# Side chains at a nanobody interface with nucleoid-associated protein CL889_04565

The target is nucleoid-associated protein CL889_04565.

Target sequence: MKWKQPQPKGNRNLLKQAQQIQSQIAKAQEEMDIAKVESSAGGGAVKVIATGKQTIDSITIDPSVIDAEDIDLLQDLIMTAVNDALEKSKALVNERMGAITGGLGLPGIL

Starting nanobody, numbered sequentially along the chain: EVQLVESGGGLVQAGGSLRLSCAASGFAIGKHLTYWYRQAPGKEREWVAAINRTGIINYADSVKGRFTISRDNSKNTVYLQMNSLKPEDTAVYYCNVALRLPSGRIEDYWGQGTQVTVSS

Computed backbone of the complex, before any changes:
Amino acid sequence: MKWKQPQPKGNRNLLKQAQQIQSQIAKAQEEMDIAKVESSAGGGAVKVIATGKQTIDSITIDPSVIDAEDIDLLQDLIMTAVNDALEKSKALVNERMGAITGGLGLPGIL
Amino acid sequence: EVQLVESGGGLVQAGGSLRLSCAASGFAIGKHLTYWYRQAPGKEREWVAAINRTGIINYADSVKGRFTISRDNSKNTVYLQMNSLKPEDTAVYYCNVALRLPSGRIEDYWGQGTQVTVSS
Repeated sequence: MKWKQPQPKGNRNLLKQAQQIQSQIAKAQEEMDIAKVESSAGGGAVKVIATGKQTIDSITIDPSVIDAEDIDLLQDLIMTAVNDALEKSKALVNERMGAITGGLGLPGIL
Repeated sequence: EVQLVESGGGLVQAGGSLRLSCAASGFAIGKHLTYWYRQAPGKEREWVAAINRTGIINYADSVKGRFTISRDNSKNTVYLQMNSLKPEDTAVYYCNVALRLPSGRIEDYWGQGTQVTVSS
């Protein structure tokens, strides 16, 4: 028998859409790996830059917050800025991935 | 409710003086790190003076010897005395308090700013 039964259009459309999403996710991941976000505490006296990979790129500390009599303040400034930068990094990645799913309108992407 | 209100800005000739006030409500200003920041048109915001809870004071190099930060805990107010003003001191001046929450998280509070203009 020479006849080939074609796949149903619905299944083929879902496969193509899944492959497009996979490609767009891979490209977005590469963009996010080099993306940078910044947070600060103490009005900018401590600044932290994080990457889309959720690593810390740099920490900048202004000498005005250095006080040997109050090390806990410096620690809290750093922790605040670091945690905020990591949260911004997560939000950036989530927004970019959400744009991929929302822009394509694909049900069942979980 | 935490509030910071700056006042005392204005127009002054070069060589003149101004005294800025940052009045706080809703918390004790003397228990926290307080900054004076400034932002000139087209420039990044920069700190100029700081006073911490233990009374340690720091100044930016550009204002050392001309500006004096002080605190009056009975009035819950931080001051910036600005002497020998120069045109490059022209900026909006902001009060910032780094408020340490019981959790250890630092919350930055800012006033609305007060304009300082120094004419030549």

All structures and outcomes here are computed: the changes in binding are predictions, not measurements.

## CDR1 and its neighbors in CDR2 and CDR3

The first variant joins T54Y + I106T, one mutation in CDR2 and one in CDR3. It is predicted to bind far worse, so the baseline stays as it is. In the baseline, binder Thr54 hydrogen-bonds to target Asp67, while Ile106 packs against Asp76, Leu77 and Thr80 and makes a backbone hydrogen bond to Thr80. The variant's modelled pose is too uncertain to show what replaces these contacts, and the two mutations cannot be judged separately.

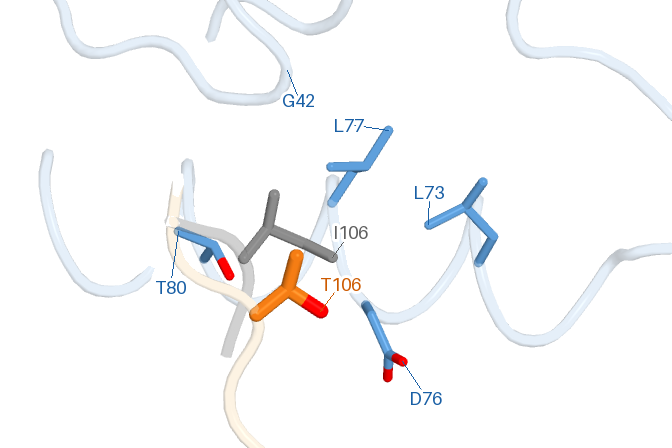
Close-up of I106T in the binder, with the old side chain in gray, the new one in orange and target residues Leu73, Asp76, Leu77 and Thr80 among those in blue. In every panel, a dashed line is a polar contact in that particular model; the text counts only contacts that most of the models share.

The next variant carries a single CDR1 mutation, L33T. The predicted effect is strongly negative, and the baseline is kept. Leu33 of the binder packs on Leu73 of the target, one apolar side chain against another. Threonine is smaller and more polar, which probably suits this spot less well, though the model gives no reliable pose to confirm it.

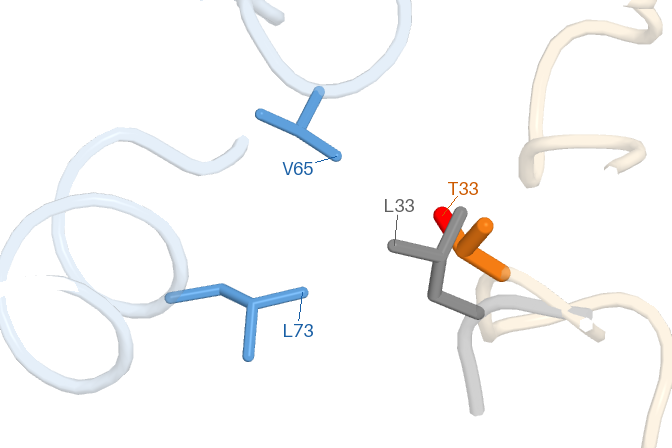
Close-up of L33T in the binder, with target residues Val65 and Leu73.

K31R, also in CDR1, swaps one positively charged side chain for another. Predicted binding is essentially unchanged, and the mutation is not carried forward. Neither Lys31 nor Arg31 holds a steady contact with the target, which fits the flat result. The one recorded difference is elsewhere: binder Tyr35 no longer packs on target Val65.

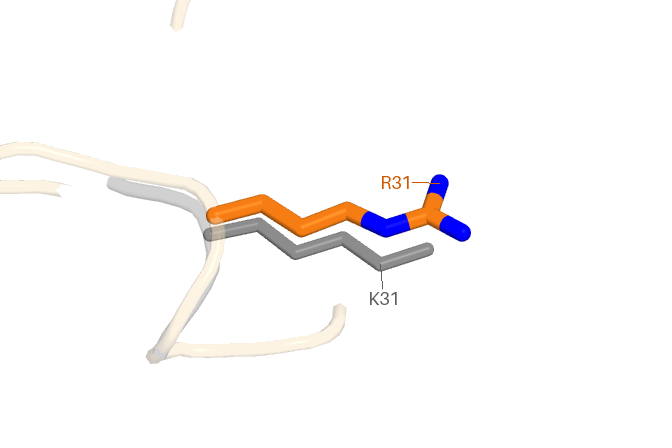
Close-up of K31R in the binder, where no target residue is close enough to be drawn.

Y35F + R53W pairs a CDR1 mutation with one in CDR2. The calculation strongly disfavors it, and the baseline stands. Tyr35 packs on target Ala45, Ser64 and Val65 and hydrogen-bonds to Ser64; Arg53 forms a salt bridge with Asp70. Phenylalanine lacks the tyrosine hydroxyl and tryptophan lacks the arginine charge, so either loss could contribute. Without a dependable pose, their shares remain unknown.

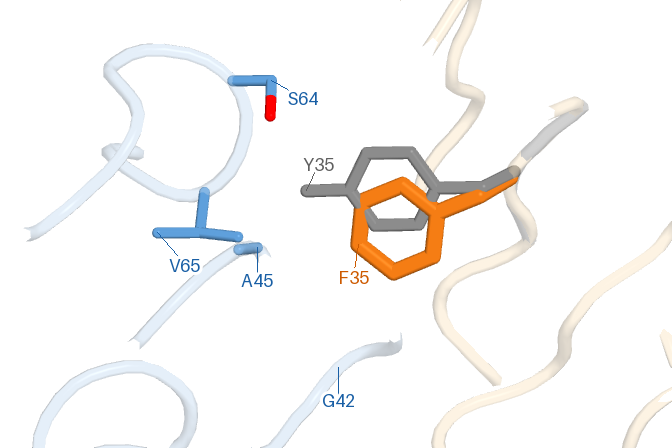
Close-up of Y35F laid onto the earlier design's pose, with target residues Gly42, Ala45, Ser64 and Val65.

## The CDR2 surface facing Val65, Asp67 and Asp70

I56K is a single mutation in CDR2. It comes out ahead in the prediction and becomes the new baseline. Ile56 packs on target Asp67. Lys56 keeps that contact and adds a hydrogen bond from its side chain to the backbone of Ile66. A positive charge beside an aspartate is a likely reason for the gain.

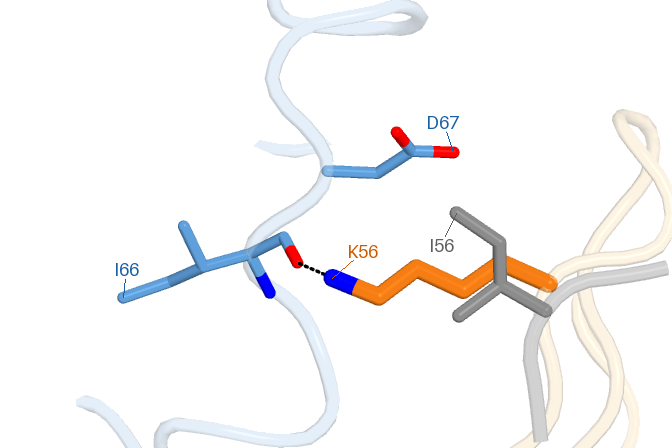
Close-up of I56K in the binder, with target residues Ile66 and Asp67.

N52L + G104R combines a CDR2 mutation with one in CDR3. Predicted binding is improved, and both mutations carry forward. Asn52 gives up its hydrogen bond to target Asp67, while Leu52 packs on Val65 and Asp67. Gly104 has only slight contact with the target; Arg104 packs on Asp76 and forms a salt bridge with it. Added apolar contact and added charge pairing are both plausible sources of the gain, but the pair does not show how much each contributes.

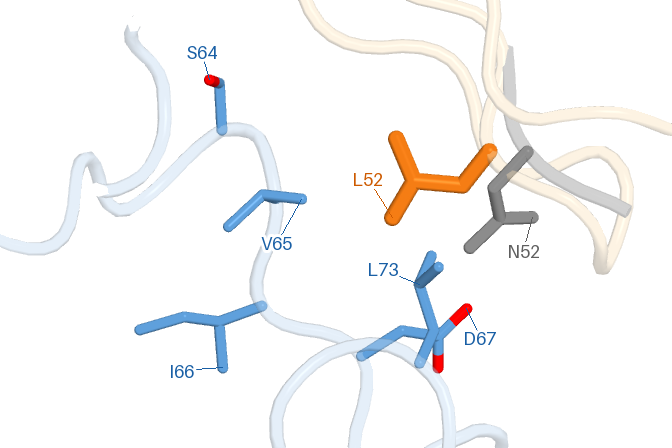
Close-up of N52L in the binder, with target residues Ser64, Val65, Ile66, Asp67 and Leu73.

L52H + R53Y changes two adjacent CDR2 residues. It is predicted to bind far worse, and the baseline remains. His52 still packs on target Val65 and Asp67 and gains a side-chain hydrogen bond to the backbone of Ser64. Tyr53 replaces arginine's salt bridge to Asp70 with a hydrogen bond and loses the packing on Leu73. The missing positive charge at position 53 may matter, although the histidine's share cannot be separated out.

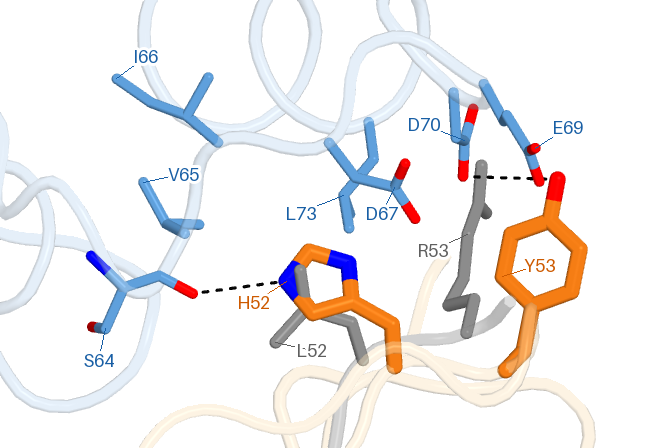
Close-up of L52H and R53Y in the binder, with target residues including Ser64, Val65, Asp67, Asp70 and Leu73.

A28I returns to CDR1. The calculation sees practically no difference, and the baseline is left alone. Neither alanine nor the larger, apolar isoleucine makes a steady contact with the target, so the added bulk has nothing there to pack against.

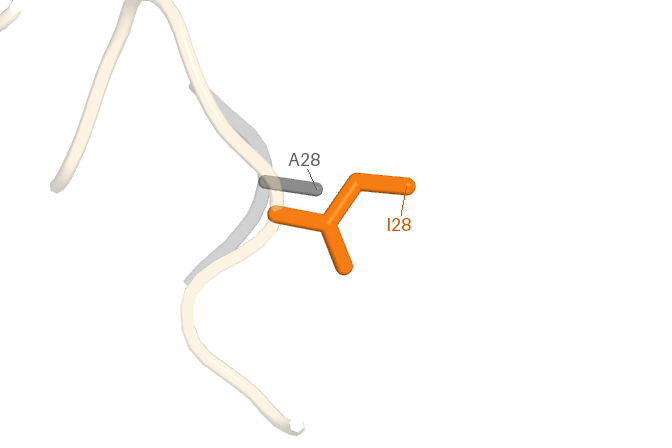
Close-up of A28I in the binder, where no target residue is close enough to be drawn.

## CDR3 along the acidic helix

I106K places a charged side chain in CDR3. Predicted binding is greatly reduced, and Ile106 stays. The isoleucine packs on target Asp76 and Leu77 and makes a backbone hydrogen bond to Thr80. Lys106 packs only on Thr80, and nearby Arg104 loses its salt bridge with Asp76. The likely problem is the loss of an apolar side chain next to Leu77; a positive charge does not make up for it, even near acidic residues.

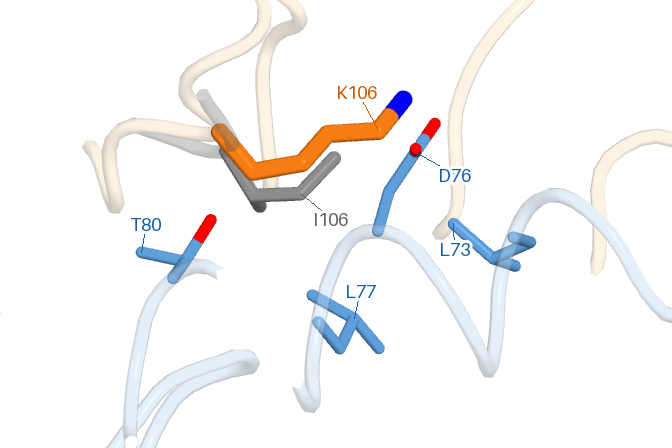
Close-up of I106K in the binder, with target residues Leu73, Asp76, Leu77 and Thr80.

Y35W + L52D pairs CDR1 with CDR2. It falls behind in the prediction, so neither mutation is kept. Trp35 retains the hydrogen bond to target Ser64 and packs on Gly42, Ala45 and Val65. Asp52 replaces a leucine that packs on Val65 and Asp67, putting one negative charge close to another. That repulsion may contribute to the result, but the tryptophan's effect is not isolated.

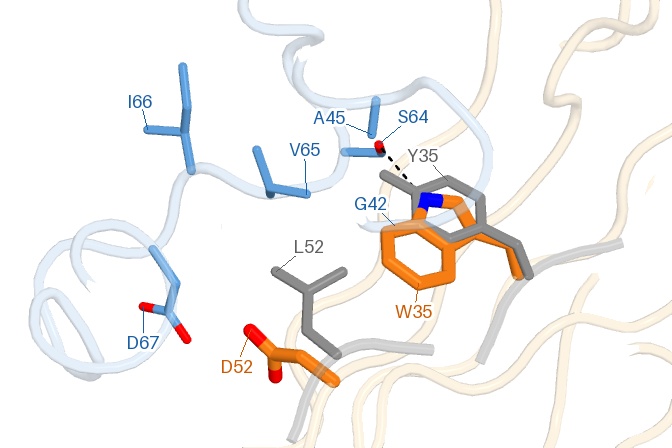
Close-up of Y35W and L52D in the binder, with target residues Gly42, Ala45, Ser64, Val65, Ile66 and Asp67.

S103T is a small change in CDR3. Predicted binding stays about the same, and the baseline does not move. Serine and threonine are both small and polar, and neither touches the target steadily, so little change is expected.

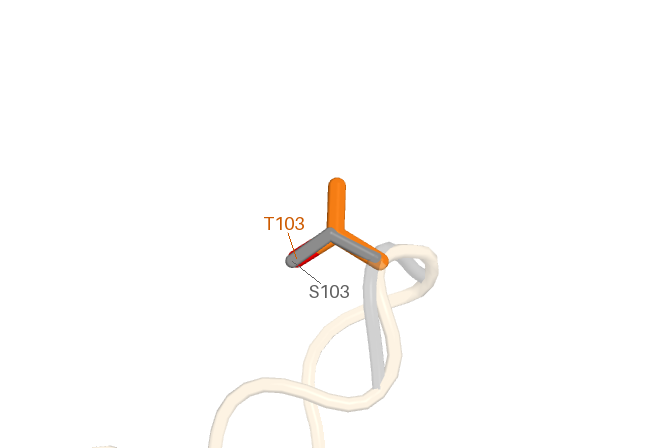
Close-up of S103T in the binder, where no target residue is close enough to be drawn.

L99V + R100T alters two neighboring CDR3 residues. The predicted effect is positive, and this variant becomes the baseline. Position 99 has no steady target contact before or after. Arg100 gives up a salt bridge with target Asp76, leaving Thr100 with only a slight contact there. Meanwhile, the binder's Arg53 gains a salt bridge with Asp76, Leu33 packs on Leu77, and Thr54 packs on Asp70. Perhaps Arg100 is dispensable because other arginines pair with Asp76, but the two mutations are not tested apart.

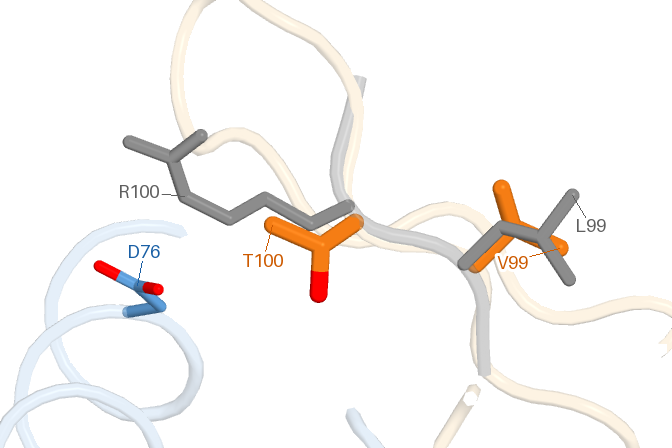
Close-up of L99V and R100T in the binder, with target residue Asp76.

K56E + I106S joins CDR2 and CDR3. It is predicted to bind worse, and the baseline holds. Glu56 loses lysine's hydrogen bond to the backbone of target Ile66 and brings a negative charge close to Asp67. Ser106 keeps the backbone hydrogen bond to Thr80 and adds one from its side chain, but loses the packing on Asp76, Leu77 and Thr80. Charge repulsion and lost apolar contact are both reasonable explanations, and the pair cannot rank them.

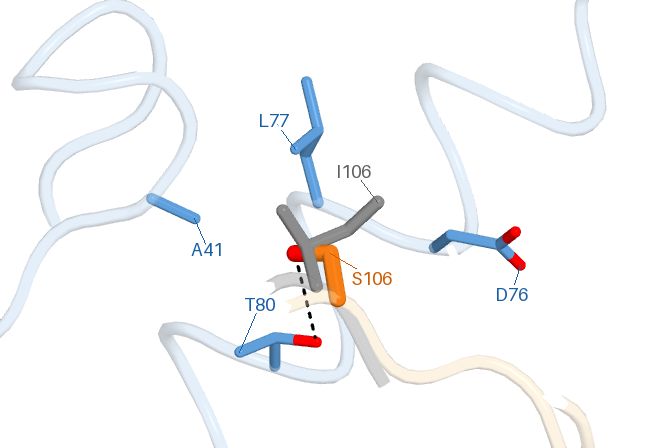
Close-up of I106S in the binder, with target residues Ala41, Asp76, Leu77 and Thr80.

R53Y + T100H again spans CDR2 and CDR3. The calculation disfavors it, and the baseline is retained. Arg53 forms salt bridges with target Asp70 and Asp76 and packs on Leu73; Tyr53 makes only faint contact with Asp70 and Leu73. His100 sits lightly against Leu73 and Asp76. Losing the arginine's charge is a probable factor, with the histidine's part unresolved.

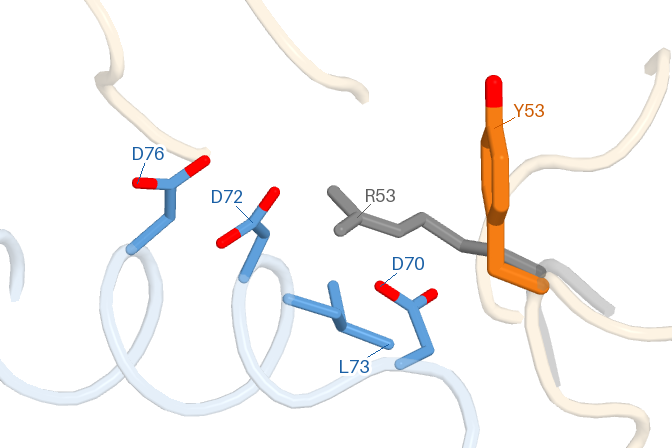
Close-up of R53Y in the binder, with target residues Asp70, Asp72, Leu73 and Asp76.

## The CDR1 center and the CDR3 arginines

Y35V + L52T changes a central residue in CDR1 and one in CDR2. Predicted binding is about level with the baseline, which is kept. Val35 has only a weak contact with target Ser64, where Tyr35 packs and hydrogen-bonds. Thr52 trades packing on Val65 for a hydrogen bond to Asp67 and packing on Leu73. Other contacts shift in both directions, so gains and losses may offset each other.

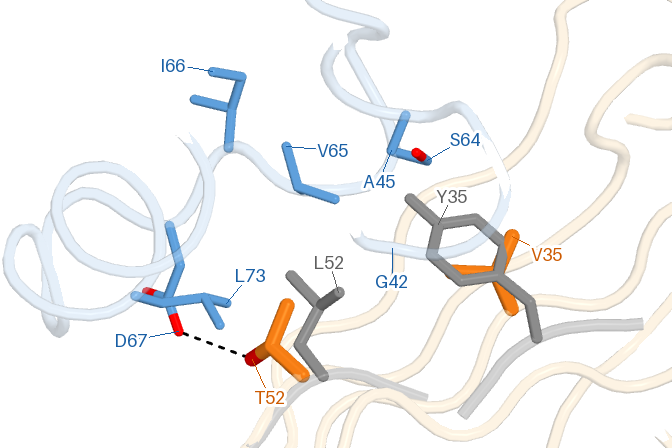
Close-up of Y35V and L52T in the binder, with target residues including Ala45, Ser64, Val65, Asp67 and Leu73.

L33A + R105K pairs CDR1 with CDR3. It lands far behind in the prediction, and the baseline stays. Leu33 packs on target Val65, Leu73 and Leu77, whereas Ala33 only grazes Leu73. Arg105 packs on Thr80 and forms a salt bridge with Asp84; Lys105 is also positive but keeps only slight contact with both. The smaller apolar surface at position 33 is a plausible cause, alongside the weakened charge pairing.

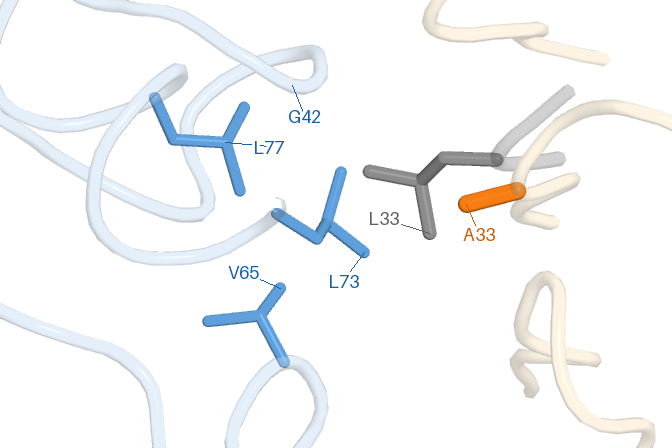
Close-up of L33A in the binder, with target residues Gly42, Val65, Leu73 and Leu77.

R104Y is a single CDR3 mutation. Predicted binding is reduced, and Arg104 remains. The arginine forms salt bridges with target Asp72 and Asp76, while Tyr104 makes only light contact with Asp76 and Thr80. An uncharged side chain cannot replace those salt bridges, which probably accounts for the drop.

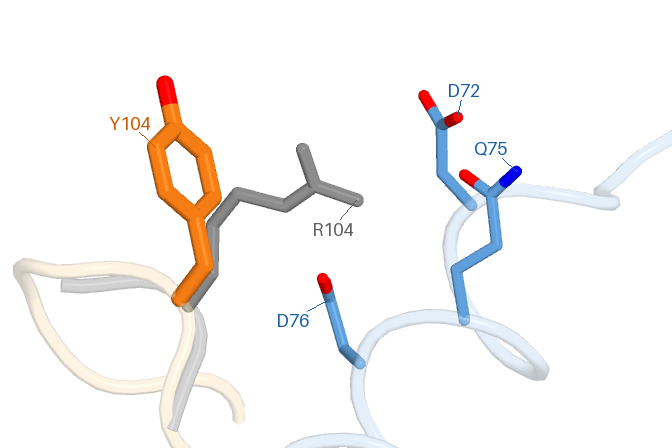
Close-up of R104Y in the binder, with target residues Asp72, Gln75 and Asp76.

Y35W + I106T combines CDR1 and CDR3. It is predicted to bind worse, and the baseline is unchanged. Trp35 packs on target Gly42, Ala45, Ser64 and Val65, but its hydrogen bond goes to the backbone of Gly42 instead of to Ser64. Thr106 keeps the backbone hydrogen bond to Thr80 and the packing on Asp76 and Leu77, losing only the packing on Thr80. The contacts do not clearly explain the result or divide it between the two mutations.

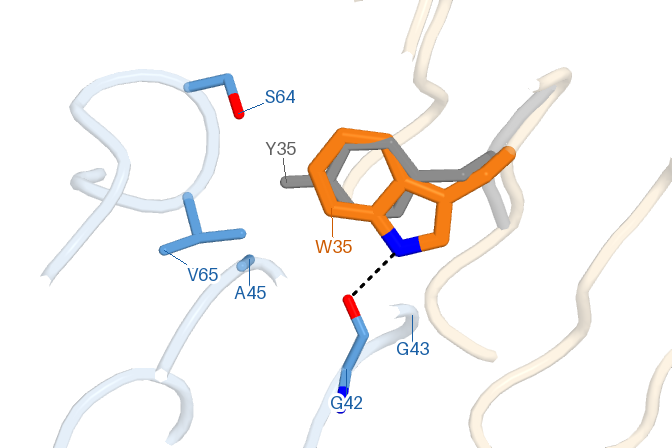
Close-up of Y35W in the binder, with target residues Gly42, Gly43, Ala45, Ser64 and Val65.

The best design overall is the baseline that carries N52L, I56K, L99V, R100T and G104R. It is predicted to bind far better than the starting nanobody, with a confidently modelled interface.

Final design: EVQLVESGGGLVQAGGSLRLSCAASGFAIGKHLTYWYRQAPGKEREWVAAILRTGKINYADSVKGRFTISRDNSKNTVYLQMNSLKPEDTAVYYCNVAVTLPSRRIEDYWGQGTQVTVSS

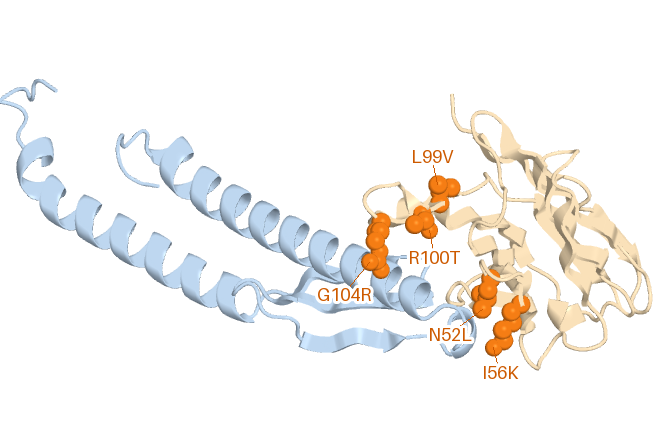
The whole final complex, with the target in pale blue, the binder in pale orange and the side chains that differ from the start shown as orange spheres.

## What this target wants from a binder

The predictions favor positive charge facing the target's acidic residues. Arg104 has the clearest support, since R104Y alone is unfavorable; it pairs with Asp72 and Asp76. Arg53 faces Asp70 and Asp76, and every variant that replaces it falls behind, though always alongside another mutation. Lys56 is favored on its own beside Asp67. Arg105 pairs with Asp84, but its only test is shared with L33A. Charge is not needed everywhere: replacing Arg100, together with L99V, is favorable.

Apolar side chains suit the patches between those charges. Leu33 meets Val65, Leu73 and Leu77, and the small, polar threonine is disfavored there. Ile106 packs near Leu77, and lysine alone is strongly disfavored; serine and threonine also appear only in losing pairs. Position 52 is more tolerant: leucine arrives in a favorable pair, and threonine appears in a neutral one.

Tyr35 contacts Ala45 and Ser64, yet its role is uncertain, because valine is tolerated alongside L52T while phenylalanine and tryptophan appear only in unfavorable pairs. Positions 28, 31 and 103 have no steady target contact, and the changes tried there make little difference.

The predictions advise against negative charge near Asp67, as the losing pairs with Asp52 and Glu56 suggest, and against polar or charged replacements for the apolar residues at 33 and 106.